Side chains at the interface of an antibody Fv and an HMA domain

The surface this antibody Fv covers is a stretch of beta strands and adjoining loops, where hydrophobic side chains lie beside charged ones, most of them acidic. It belongs to an HMA domain-containing protein from Bacteroidota. Every structure here is computed, and every verdict on binding is drawn from those models, with nothing measured.

The target sequence is: MTPIIEIFQTNVDSESIAQTILTEINNLFPELVVNFDLEDCDRILRLVTPSYDFVPKVSAILVDSGYQCEVLPDDISY

The starting Fv is: VH: QVQLQESGPGLVKPSETLSLTCSISGVSISDLDWSWIRQSPGKGLEWIGYIFSGGSTFYNPSLKSRLTISVDTSKNQFSLKITSVTAADTAVYYCASDPLGTRKMTEYWGQGTPVTVSS VL: EIVLTQSPATLSVSPGGRASLSCRASQSIKRFLSWYQQKPGQAPRLVIYGASRRATDISPRFSGSRSGTDFNLTISRMQSGDFAVYFCQQSLSLPFTFGQGTKLEIK

Folding the sequences together gives this model.
Amino acid sequence: MTPIIEIFQTNVDSESIAQTILTEINNLFPELVVNFDLEDCDRILRLVTPSYDFVPKVSAILVDSGYQCEVLPDDISY
Amino acid sequence: QVQLQESGPGLVKPSETLSLTCSISGVSISDLDWSWIRQSPGKGLEWIGYIFSGGSTFYNPSLKSRLTISVDTSKNQFSLKITSVTAADTAVYYCASDPLGTRKMTEYWGQGTPVTVSS
Amino acid sequence: EIVLTQSPATLSVSPGGRASLSCRASQSIKRFLSWYQQKPGQAPRLVIYGASRRATDISPRFSGSRSGTDFNLTISRMQSGDFAVYFCQQSLSLPFTFGQGTKLEIK
Repeated sequence: MTPIIEIFQTNVDSESIAQTILTEINNLFPELVVNFDLEDCDRILRLVTPSYDFVPKVSAILVDSGYQCEVLPDDISY
Repeated sequence: QVQLQESGPGLVKPSETLSLTCSISGVSISDLDWSWIRQSPGKGLEWIGYIFSGGSTFYNPSLKSRLTISVDTSKNQFSLKITSVTAADTAVYYCASDPLGTRKMTEYWGQGTPVTVSS
Repeated sequence: EIVLTQSPATLSVSPGGRASLSCRASQSIKRFLSWYQQKPGQAPRLVIYGASRRATDISPRFSGSRSGTDFNLTISRMQSGDFAVYFCQQSLSLPFTFGQGTKLEIK
């Protein structure tokens, strides 16, 4: 099965918070690969996952910790 | 300073196995995502396969039945094998990486190693 | 798979001039588009990532932009080292794919 890449927009704004979140995700779901790009205007969280079932579980970790986390919208200008 | 170096035979006979190794210095292999990319006059630049820092692999579907990408963390190396090669596999082969965060995809490249498939 | 179509195939620009290179994606790739520069006998070099962010040590003469699925690389005040082949690459969807290249040559 091809791994899935999912991109979230977040409001995480510090490296120390980002690292805490990444550690939590890796502890709960060691099969996932997660990274932040905090220099991006949407403070991107990248998820590499074997299944779409993990997408809401990862976003819930951020939301339960008080941060915004939504799948980055497909932004096509008309 | 991150450096990548490809090594392996430059000439491979048809139907045999192409085998290459990428040696990495300046960073632990566990800290980045890694890939093999090839470049040929007929097809330009083509991703061959990818290995994410967690160990998950993706092989380009056009090649997947013939591909293996392996990691040796103790040697800080990763490798490529392509079985049953033909002249279409003649190319310059690059190993490559990105920093964490997929937005800087393929920031570090090896020098490239030419491989010719010929009798 | 996502097809990236680059145009023109070859672009001739005088030194000191301005180049604009186009890359069009067959479907949305959001902003996950990179540009690479390749000189003969060398590996590609990352110039722009995230559609518009310059890579490390890249001159501000290089800029990238996006409009929907259309992406542009602009190089102002062309210098001798800027004449090369340029490739775009998408990193939203596996398999990651490259455009076929635009050769930027001296007019």

Numbering runs sequentially along each chain, following no antibody scheme. Binder residues are marked VH or VL, and all others are the target's. Each variant is built on, and compared with, the reference, meaning the best design so far.

Would the binder bind better or worse after changing VH phenylalanine 52 to leucine? Worse, the prediction says. In CDR-H2, the phenylalanine rests on the target's Ile5 and Val48. Leucine meets Val33 instead, the pose shifts, and VH Phe58 takes up the contact with Val48. A short, branched side chain may span this hydrophobic patch less well. The starting design remains the reference.

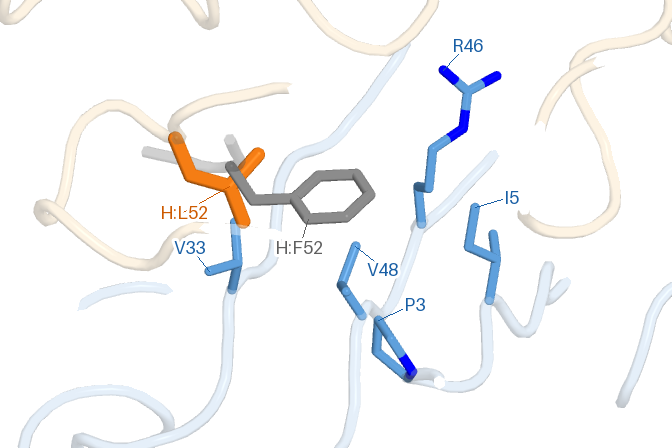
VH phenylalanine 52 to leucine near Ile5, Val33 and Val48, with the old side chain gray, the new one orange and target residues blue. The close-ups each come from a single predicted structure, whose polar contacts are dashed; the description keeps to bonds found in a majority of the models.

Does changing VL arginine 31 to lysine, phenylalanine 32 to methionine and tyrosine 49 to methionine make this a weaker binder? No, a stronger one in the model. In CDR-L1, VL Lys31 keeps the arginine's salt bridges to Asp40 and Asp42 and also lies against Ile44 and Leu72. VL Met32 holds Ile7 but gives up Leu72, while framework VL Met49 only grazes Asp37. VL Lys30 gains a salt bridge to Glu6, and VL Arg53 loses one to Asp40. The credit cannot be divided, and all three substitutions enter the reference.

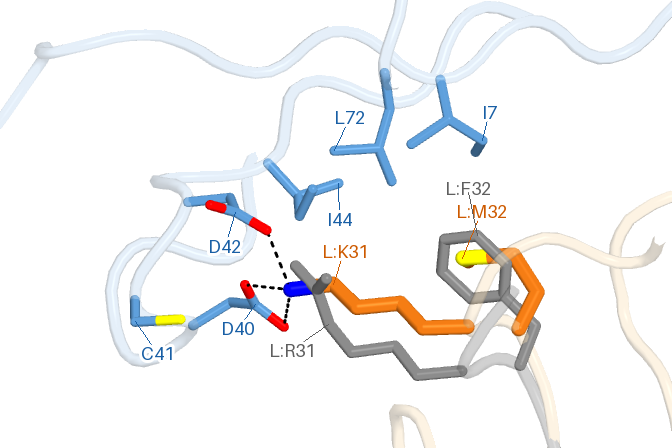
VL arginine 31 to lysine and phenylalanine 32 to methionine, with Ile7, Asp40, Asp42, Ile44 and Leu72.

With VH lysine 104 changed to tyrosine and VL lysine 30 to glutamine, would the binder hold the target more firmly? No, less firmly, as computed. VH Lys104 in CDR-H3 only brushes Glu15 and Glu39, and tyrosine finds no lasting partner. Glutamine at VL 30 keeps a contact with Asp74 but loses the Glu6 salt bridge and the hydrogen bond to the Leu72 backbone. Both changes remove positive charge facing an acidic surface, a plausible cost. Neither is kept.

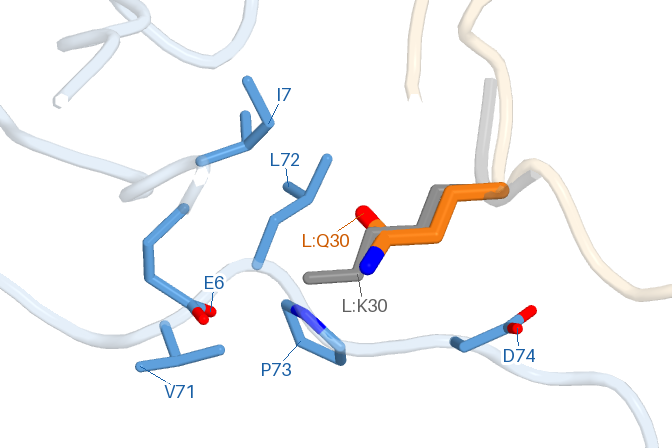
VL lysine 30 to glutamine, with Glu6, Leu72 and Asp74.

Does changing VH aspartate 33 to glutamine and VL lysine 31 to asparagine improve, impair or maintain binding? It likely impairs it, by a large predicted margin. VH Asp33 in CDR-H1 pairs with Arg46, which glutamine scarcely reaches. Asparagine at VL 31, short and neutral, loses the salt bridges to Asp40 and Asp42. This variant alone cannot say which loss matters, and the reference stands.

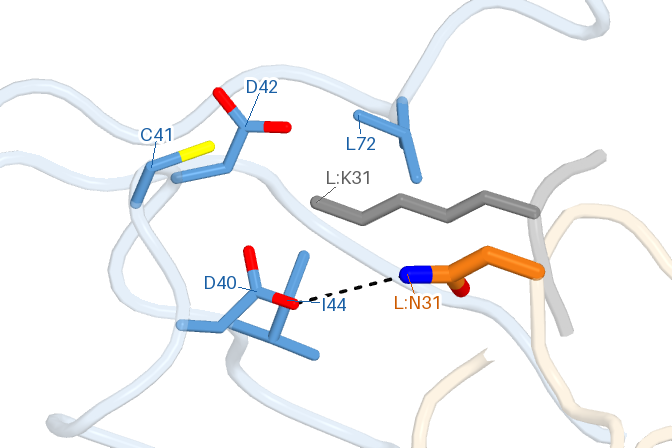
VL lysine 31 to asparagine, with Asp40, Asp42, Ile44 and Leu72.

Suppose the reference takes VH leucine 100 to phenylalanine, VH arginine 103 to tyrosine and VL serine 91 to tyrosine: which way does binding move? Upward, the model expects. VH Phe100 keeps the leucine's contacts with Asp37 and Arg46 and adds Asn35 and Ile44. Where arginine has no settled partner, VH Tyr103 lies against Glu15, Ala18 and Leu22 of a helix and against Phe36 and Leu38. It also hydrogen bonds to Gln19 and pairs its backbone with that of Leu38. VL 91 in CDR-L3 just skims Ile5 either way. The broader CDR-H3 footprint probably explains the gain, and all three are carried forward.

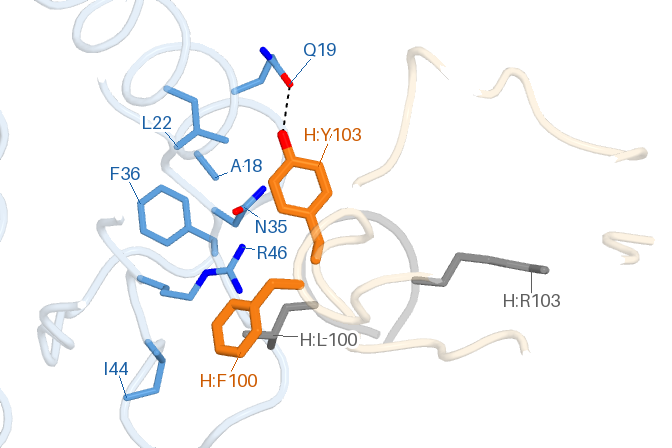
VH arginine 103 to tyrosine and leucine 100 to phenylalanine, the old binder laid onto the new pose, with Ala18, Gln19, Leu22, Asn35, Phe36, Ile44 and Arg46.

Would binding be better or worse after changing VH phenylalanine 100 to glutamine, VH tyrosine 103 to phenylalanine and VL tyrosine 91 to asparagine? Worse, by prediction. VH Gln100 only brushes Asn35 and Phe36, and VL Asn91 drops the faint contact with Ile5. VH Phe103 keeps a ring yet makes no stable contact, and VH Lys104 leaves Glu39. The missing hydroxyl cannot take the blame alone, since the change at VH 100 could also unseat the loop. The reference is unchanged.

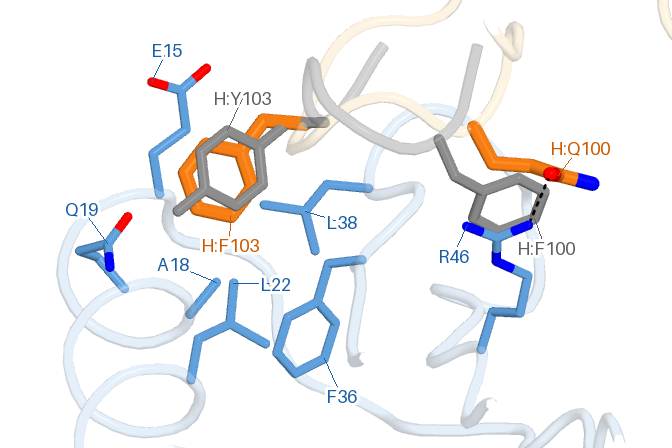
VH tyrosine 103 to phenylalanine and phenylalanine 100 to glutamine, with Glu15, Gln19, Phe36, Leu38 and Arg46.

Does VL lysine 31 to glutamine, on its own, weaken the binder? Yes, it is predicted to be weaker. Glutamine hydrogen bonds to Asp42 and still touches Leu72, but both salt bridges go, along with contacts to Ile44 and Tyr78. VL Met32 picks up Ile44, while VH Tyr103 loses much of its hold on the helix. A neutral hydrogen bond seems a poor exchange for a charge beside these aspartates, so lysine stays.

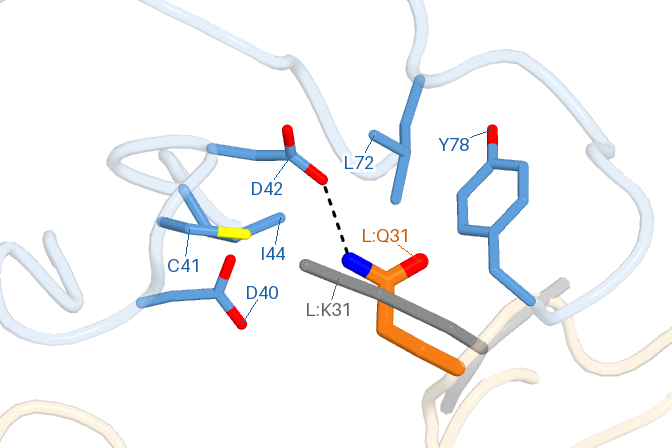
VL lysine 31 to glutamine, with Asp40, Asp42, Ile44, Leu72 and Tyr78.

Would changing VH tyrosine 103 to threonine and VL lysine 30 to arginine give a firmer hold? No, a looser one in the computed complex. Arginine reproduces the lysine's contacts with Glu6, Leu72 and Asp74. The small threonine merely grazes Glu15 and Glu39, giving up the tyrosine's broad contact, and VH Lys104 again leaves Glu39. That points to VH 103 as the likelier cause. Both are set aside.

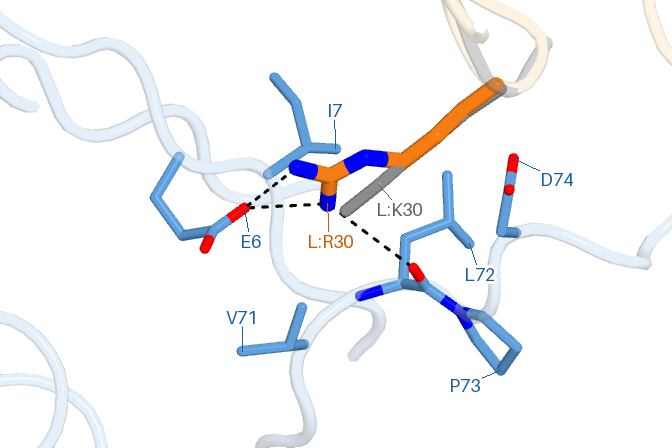
VL lysine 30 to arginine, with Glu6, Leu72 and Asp74.

Does changing VH phenylalanine 100 to aspartate and VH glycine 101 to leucine improve, impair or maintain binding? The model has it severely impaired. Aspartate might seem a partner for Arg46, but it hardly reaches it and forfeits the ring's packing. Leucine, like the glycine, makes only glancing contact, and VH Tyr103 comes away from Ala18, Gln19 and Leu22. An acid near Asp37, or bulk in place of a flexible glycine, may disturb the loop. The reference stays.

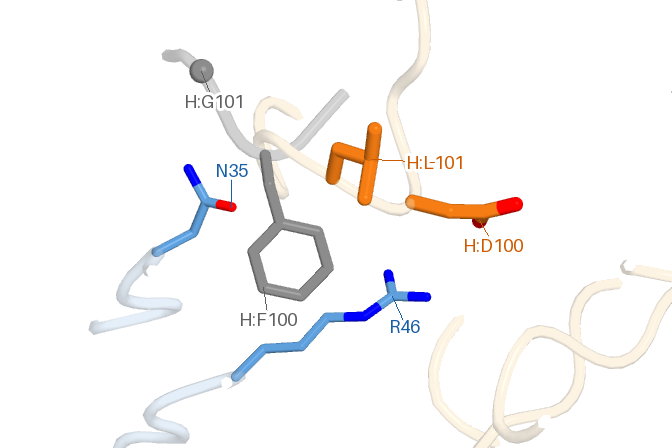
VH phenylalanine 100 to aspartate and glycine 101 to leucine, the old binder laid onto the new pose, with Asn35 and Arg46.

If VH lysine 104 becomes arginine, which way does binding move? Probably nowhere, as the prediction is about level. Both side chains are long and positive, and both lie against Glu39, so the target appears to treat them alike. The reference keeps lysine.

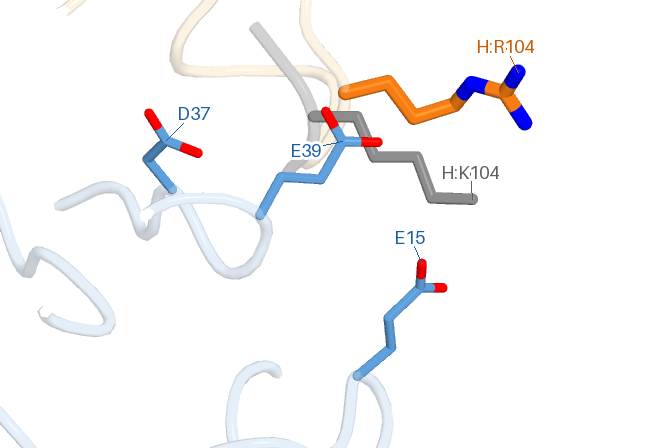
VH lysine 104 to arginine, with Glu15, Asp37 and Glu39.

Would the binder do better or worse with VL lysine 31 changed to tyrosine? Worse, according to the model. Tyrosine hydrogen bonds to Asp40 and Asp42 and sits against Leu72, Ile76 and Tyr78, but it cannot form salt bridges. VH Tyr103 also loses Glu15, Ala18 and its backbone bond to Leu38. As with glutamine, neutral contacts apparently fail to replace the charge, and the substitution is dropped.

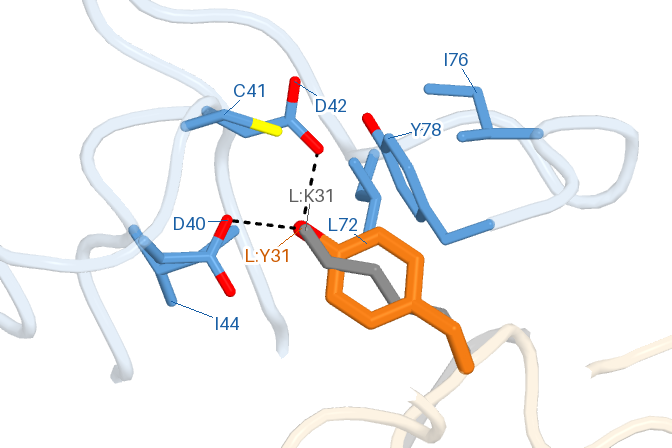
VL lysine 31 to tyrosine, with Asp40, Asp42, Leu72, Ile76 and Tyr78.

Does changing VH phenylalanine 100 to isoleucine, VL lysine 30 to arginine and VL arginine 53 to asparagine weaken the binder? Yes, it is predicted to be far weaker. The complex cannot be placed reliably, so no new contacts can be read. The variant gives up the ring at VH 100 and the CDR-L2 arginine that pairs with Asp37 and Glu39. Arginine at VL 30 preserved its contacts earlier, making it the least likely culprit. None is adopted.

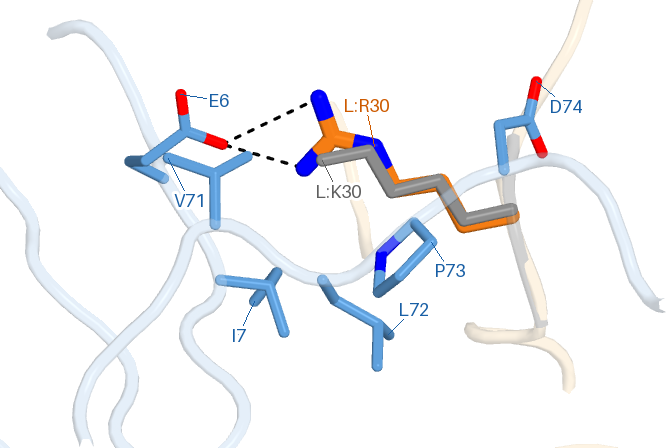
VL lysine 30 to arginine, with Glu6, Leu72 and Asp74.

Would the hold be firmer with VH methionine 105 changed to arginine and VL lysine 31 to phenylalanine? No, the expected hold is far looser. Again the modelled pose is too uncertain to interpret. In the reference, VH Met105 rests on Asp37 and VL Lys31 pairs with Asp40 and Asp42. Losing that charge fits the other neutral replacements at VL 31, though the new arginine may contribute. The reference stands.

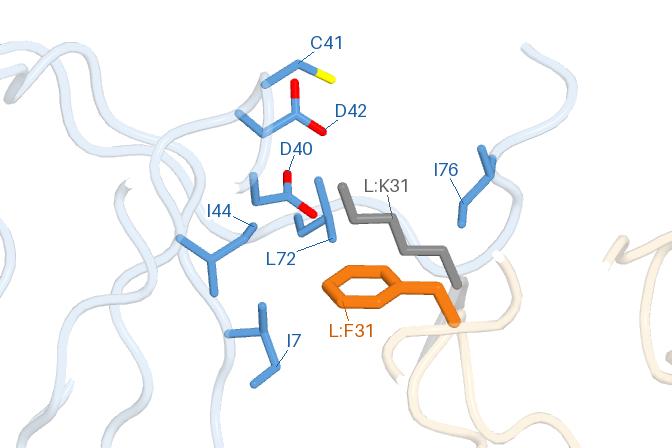
VL lysine 31 to phenylalanine, with Asp40, Asp42, Ile44 and Leu72.

Does changing VH aspartate 33 to glycine and VH tyrosine 103 to aspartate improve, impair or maintain binding? It likely improves it, the computation says. Yet glycine gives up the salt bridge to Arg46, and VH Asp103 abandons the helix for a faint touch on Glu39. VH Phe100 also loses Asp37, and VH Lys104 loses Glu39. These contacts do not explain the gain. Both substitutions enter the reference.

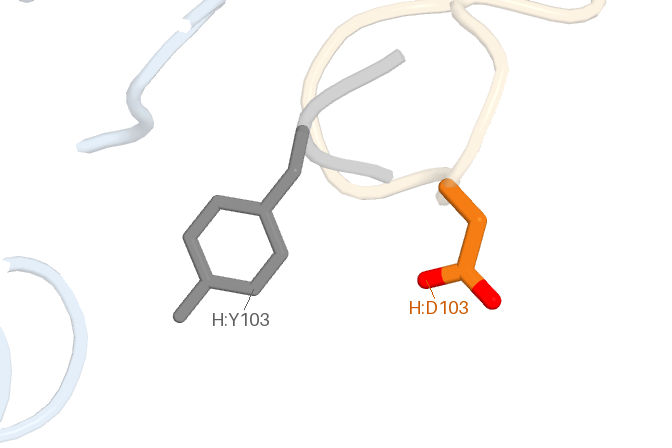
VH tyrosine 103 to aspartate, the old binder laid onto the new pose, with no target residue near enough to draw.

If VH aspartate 103 now returns to tyrosine, which way does binding move? Upward, by prediction. The ring settles against Glu15, Ala18, Gln19 and Leu38, and the backbone bond to Leu38 returns. VH Phe100 regains Asp37, while the backbones of VH Gly101 and VH Thr102 hydrogen bond to Asn35 and Phe36. Tyrosine seems to seat the loop along the target's strand, and this variant becomes the reference.

It differs from the earlier VH Tyr103 reference only by VH Gly33, so the glycine is itself a predicted gain, perhaps because it leaves CDR-H3 more room. The VH Asp33 salt bridge is therefore dispensable, though the earlier variant with glutamine there shows no comparable benefit.

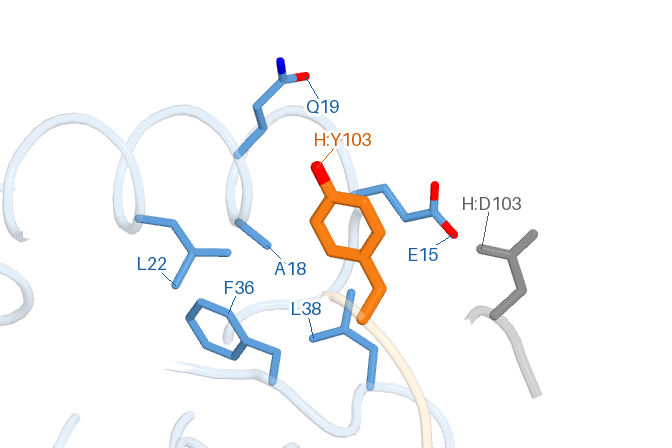
VH aspartate 103 to tyrosine, the old binder laid onto the new pose, with Glu15, Ala18, Gln19, Phe36 and Leu38.

Would binding be better or worse after changing VH phenylalanine 52 to methionine and VH serine 53 to tyrosine? Neither, as it is computed to be similar. Methionine covers Val33 and Val48 just as the phenylalanine now does, and tyrosine, like serine, only skims Val33. A long, flexible chain may fit where leucine did not, although the surrounding design has changed since. The reference is retained.

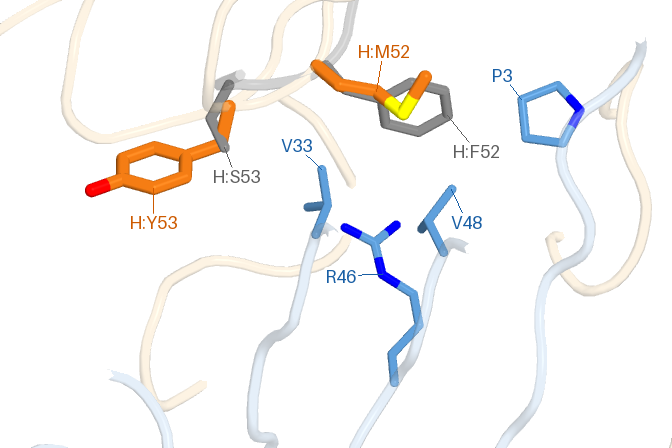
VH phenylalanine 52 to methionine and serine 53 to tyrosine, with Pro3, Val33, Arg46 and Val48.

Does changing VH phenylalanine 58 to leucine and VH tyrosine 103 to glycine make a weaker binder? Yes, a much weaker one in the model. In CDR-H2, leucine keeps Pro3 but loses Thr2. Glycine leaves the helix uncovered, and the backbone bonds from VH Gly101, VH Thr102 and VH Lys104 to Asn35 and Phe36 disappear. This fits the idea that the tyrosine seats the loop, though the leucine may share the cost. Neither is kept.

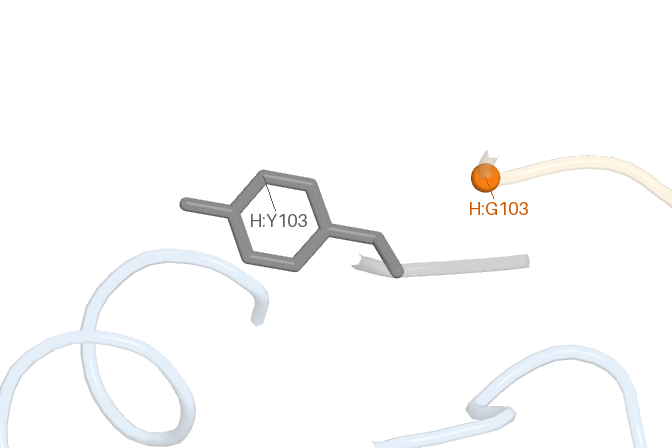
VH tyrosine 103 to glycine, the old binder laid onto the new pose, with no target residue near enough to draw.

With VL arginine 53 changed to asparagine and VL leucine 92 to phenylalanine, would the binder hold on more firmly? No, less firmly, the model suggests. Asparagine trades the Asp37 salt bridge and the Glu39 contact for a hydrogen bond to Asp40. In CDR-L3, leucine sits against Ile7, whereas the larger ring only brushes Ile5 and Ile7. Either change could be responsible, and a new contact between VL Lys31 and Tyr78 evidently does not compensate. The reference stays.

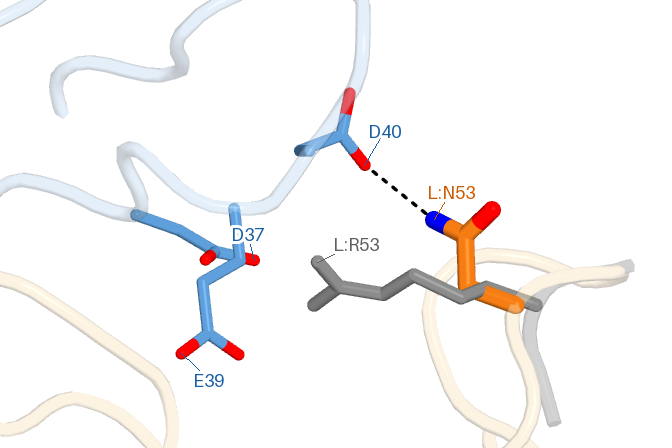
VL arginine 53 to asparagine, with Asp37, Glu39 and Asp40.

The best design overall is thus the one in which tyrosine returns to VH 103, and it is predicted to bind far better than the start, with a confidently modelled interface. It carries VH Gly33, Phe100 and Tyr103, and VL Lys31, Met32, Met49 and Tyr91.

Its sequence is: VH: QVQLQESGPGLVKPSETLSLTCSISGVSISDLGWSWIRQSPGKGLEWIGYIFSGGSTFYNPSLKSRLTISVDTSKNQFSLKITSVTAADTAVYYCASDPFGTYKMTEYWGQGTPVTVSS VL: EIVLTQSPATLSVSPGGRASLSCRASQSIKKMLSWYQQKPGQAPRLVIMGASRRATDISPRFSGSRSGTDFNLTISRMQSGDFAVYFCQQYLSLPFTFGQGTKLEIK

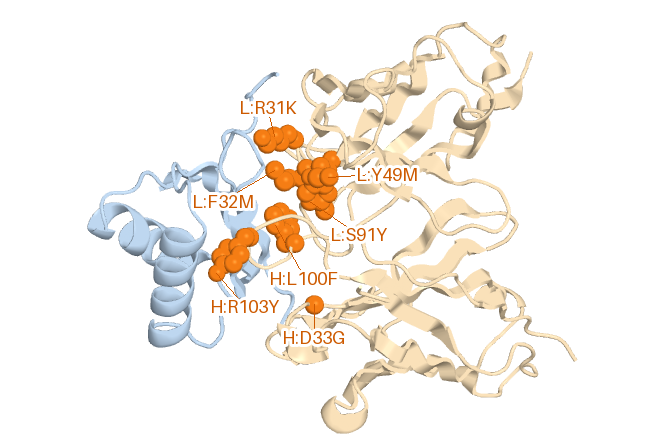
The whole final complex, with the target pale blue, the binder pale orange and the side chains that differ from the start as orange spheres.

What, then, does this target want? The predictions favor positive side chains along its acidic loops and strands: lysine at VL 31 for Asp40 and Asp42, a basic residue at VL 30 for Glu6, and arginine at VL 53 for Asp37. They favor hydrophobic cover on the rest of the strand face and nearby loop, with phenylalanine or perhaps methionine at VH 52 over Val33 and Val48, VH Phe58 over Pro3, VL Met32 and VL Leu92 on Ile7, and VL Leu94 and VL Phe96 on Ile5.

In CDR-H3 they favor phenylalanine at VH 100 over Ile44 and Arg46, tyrosine at VH 103 against the helix and Leu38, and a backbone free to hydrogen bond to Asn35, Phe36 and Leu38. VH 104 accepts lysine or arginine. Glycine is preferred to aspartate at VH 33, with VH Asp98 pairing with Arg46 in the final model.

The clearest things to avoid, on these predictions, are a neutral residue at VL 31, leucine at VH 52 and aspartate in place of VH Tyr103. Small residues at VH 103, loss of the VH 100 ring and loss of charge at VL 30 or VL 53 also look unfavorable, though each appears only alongside other substitutions.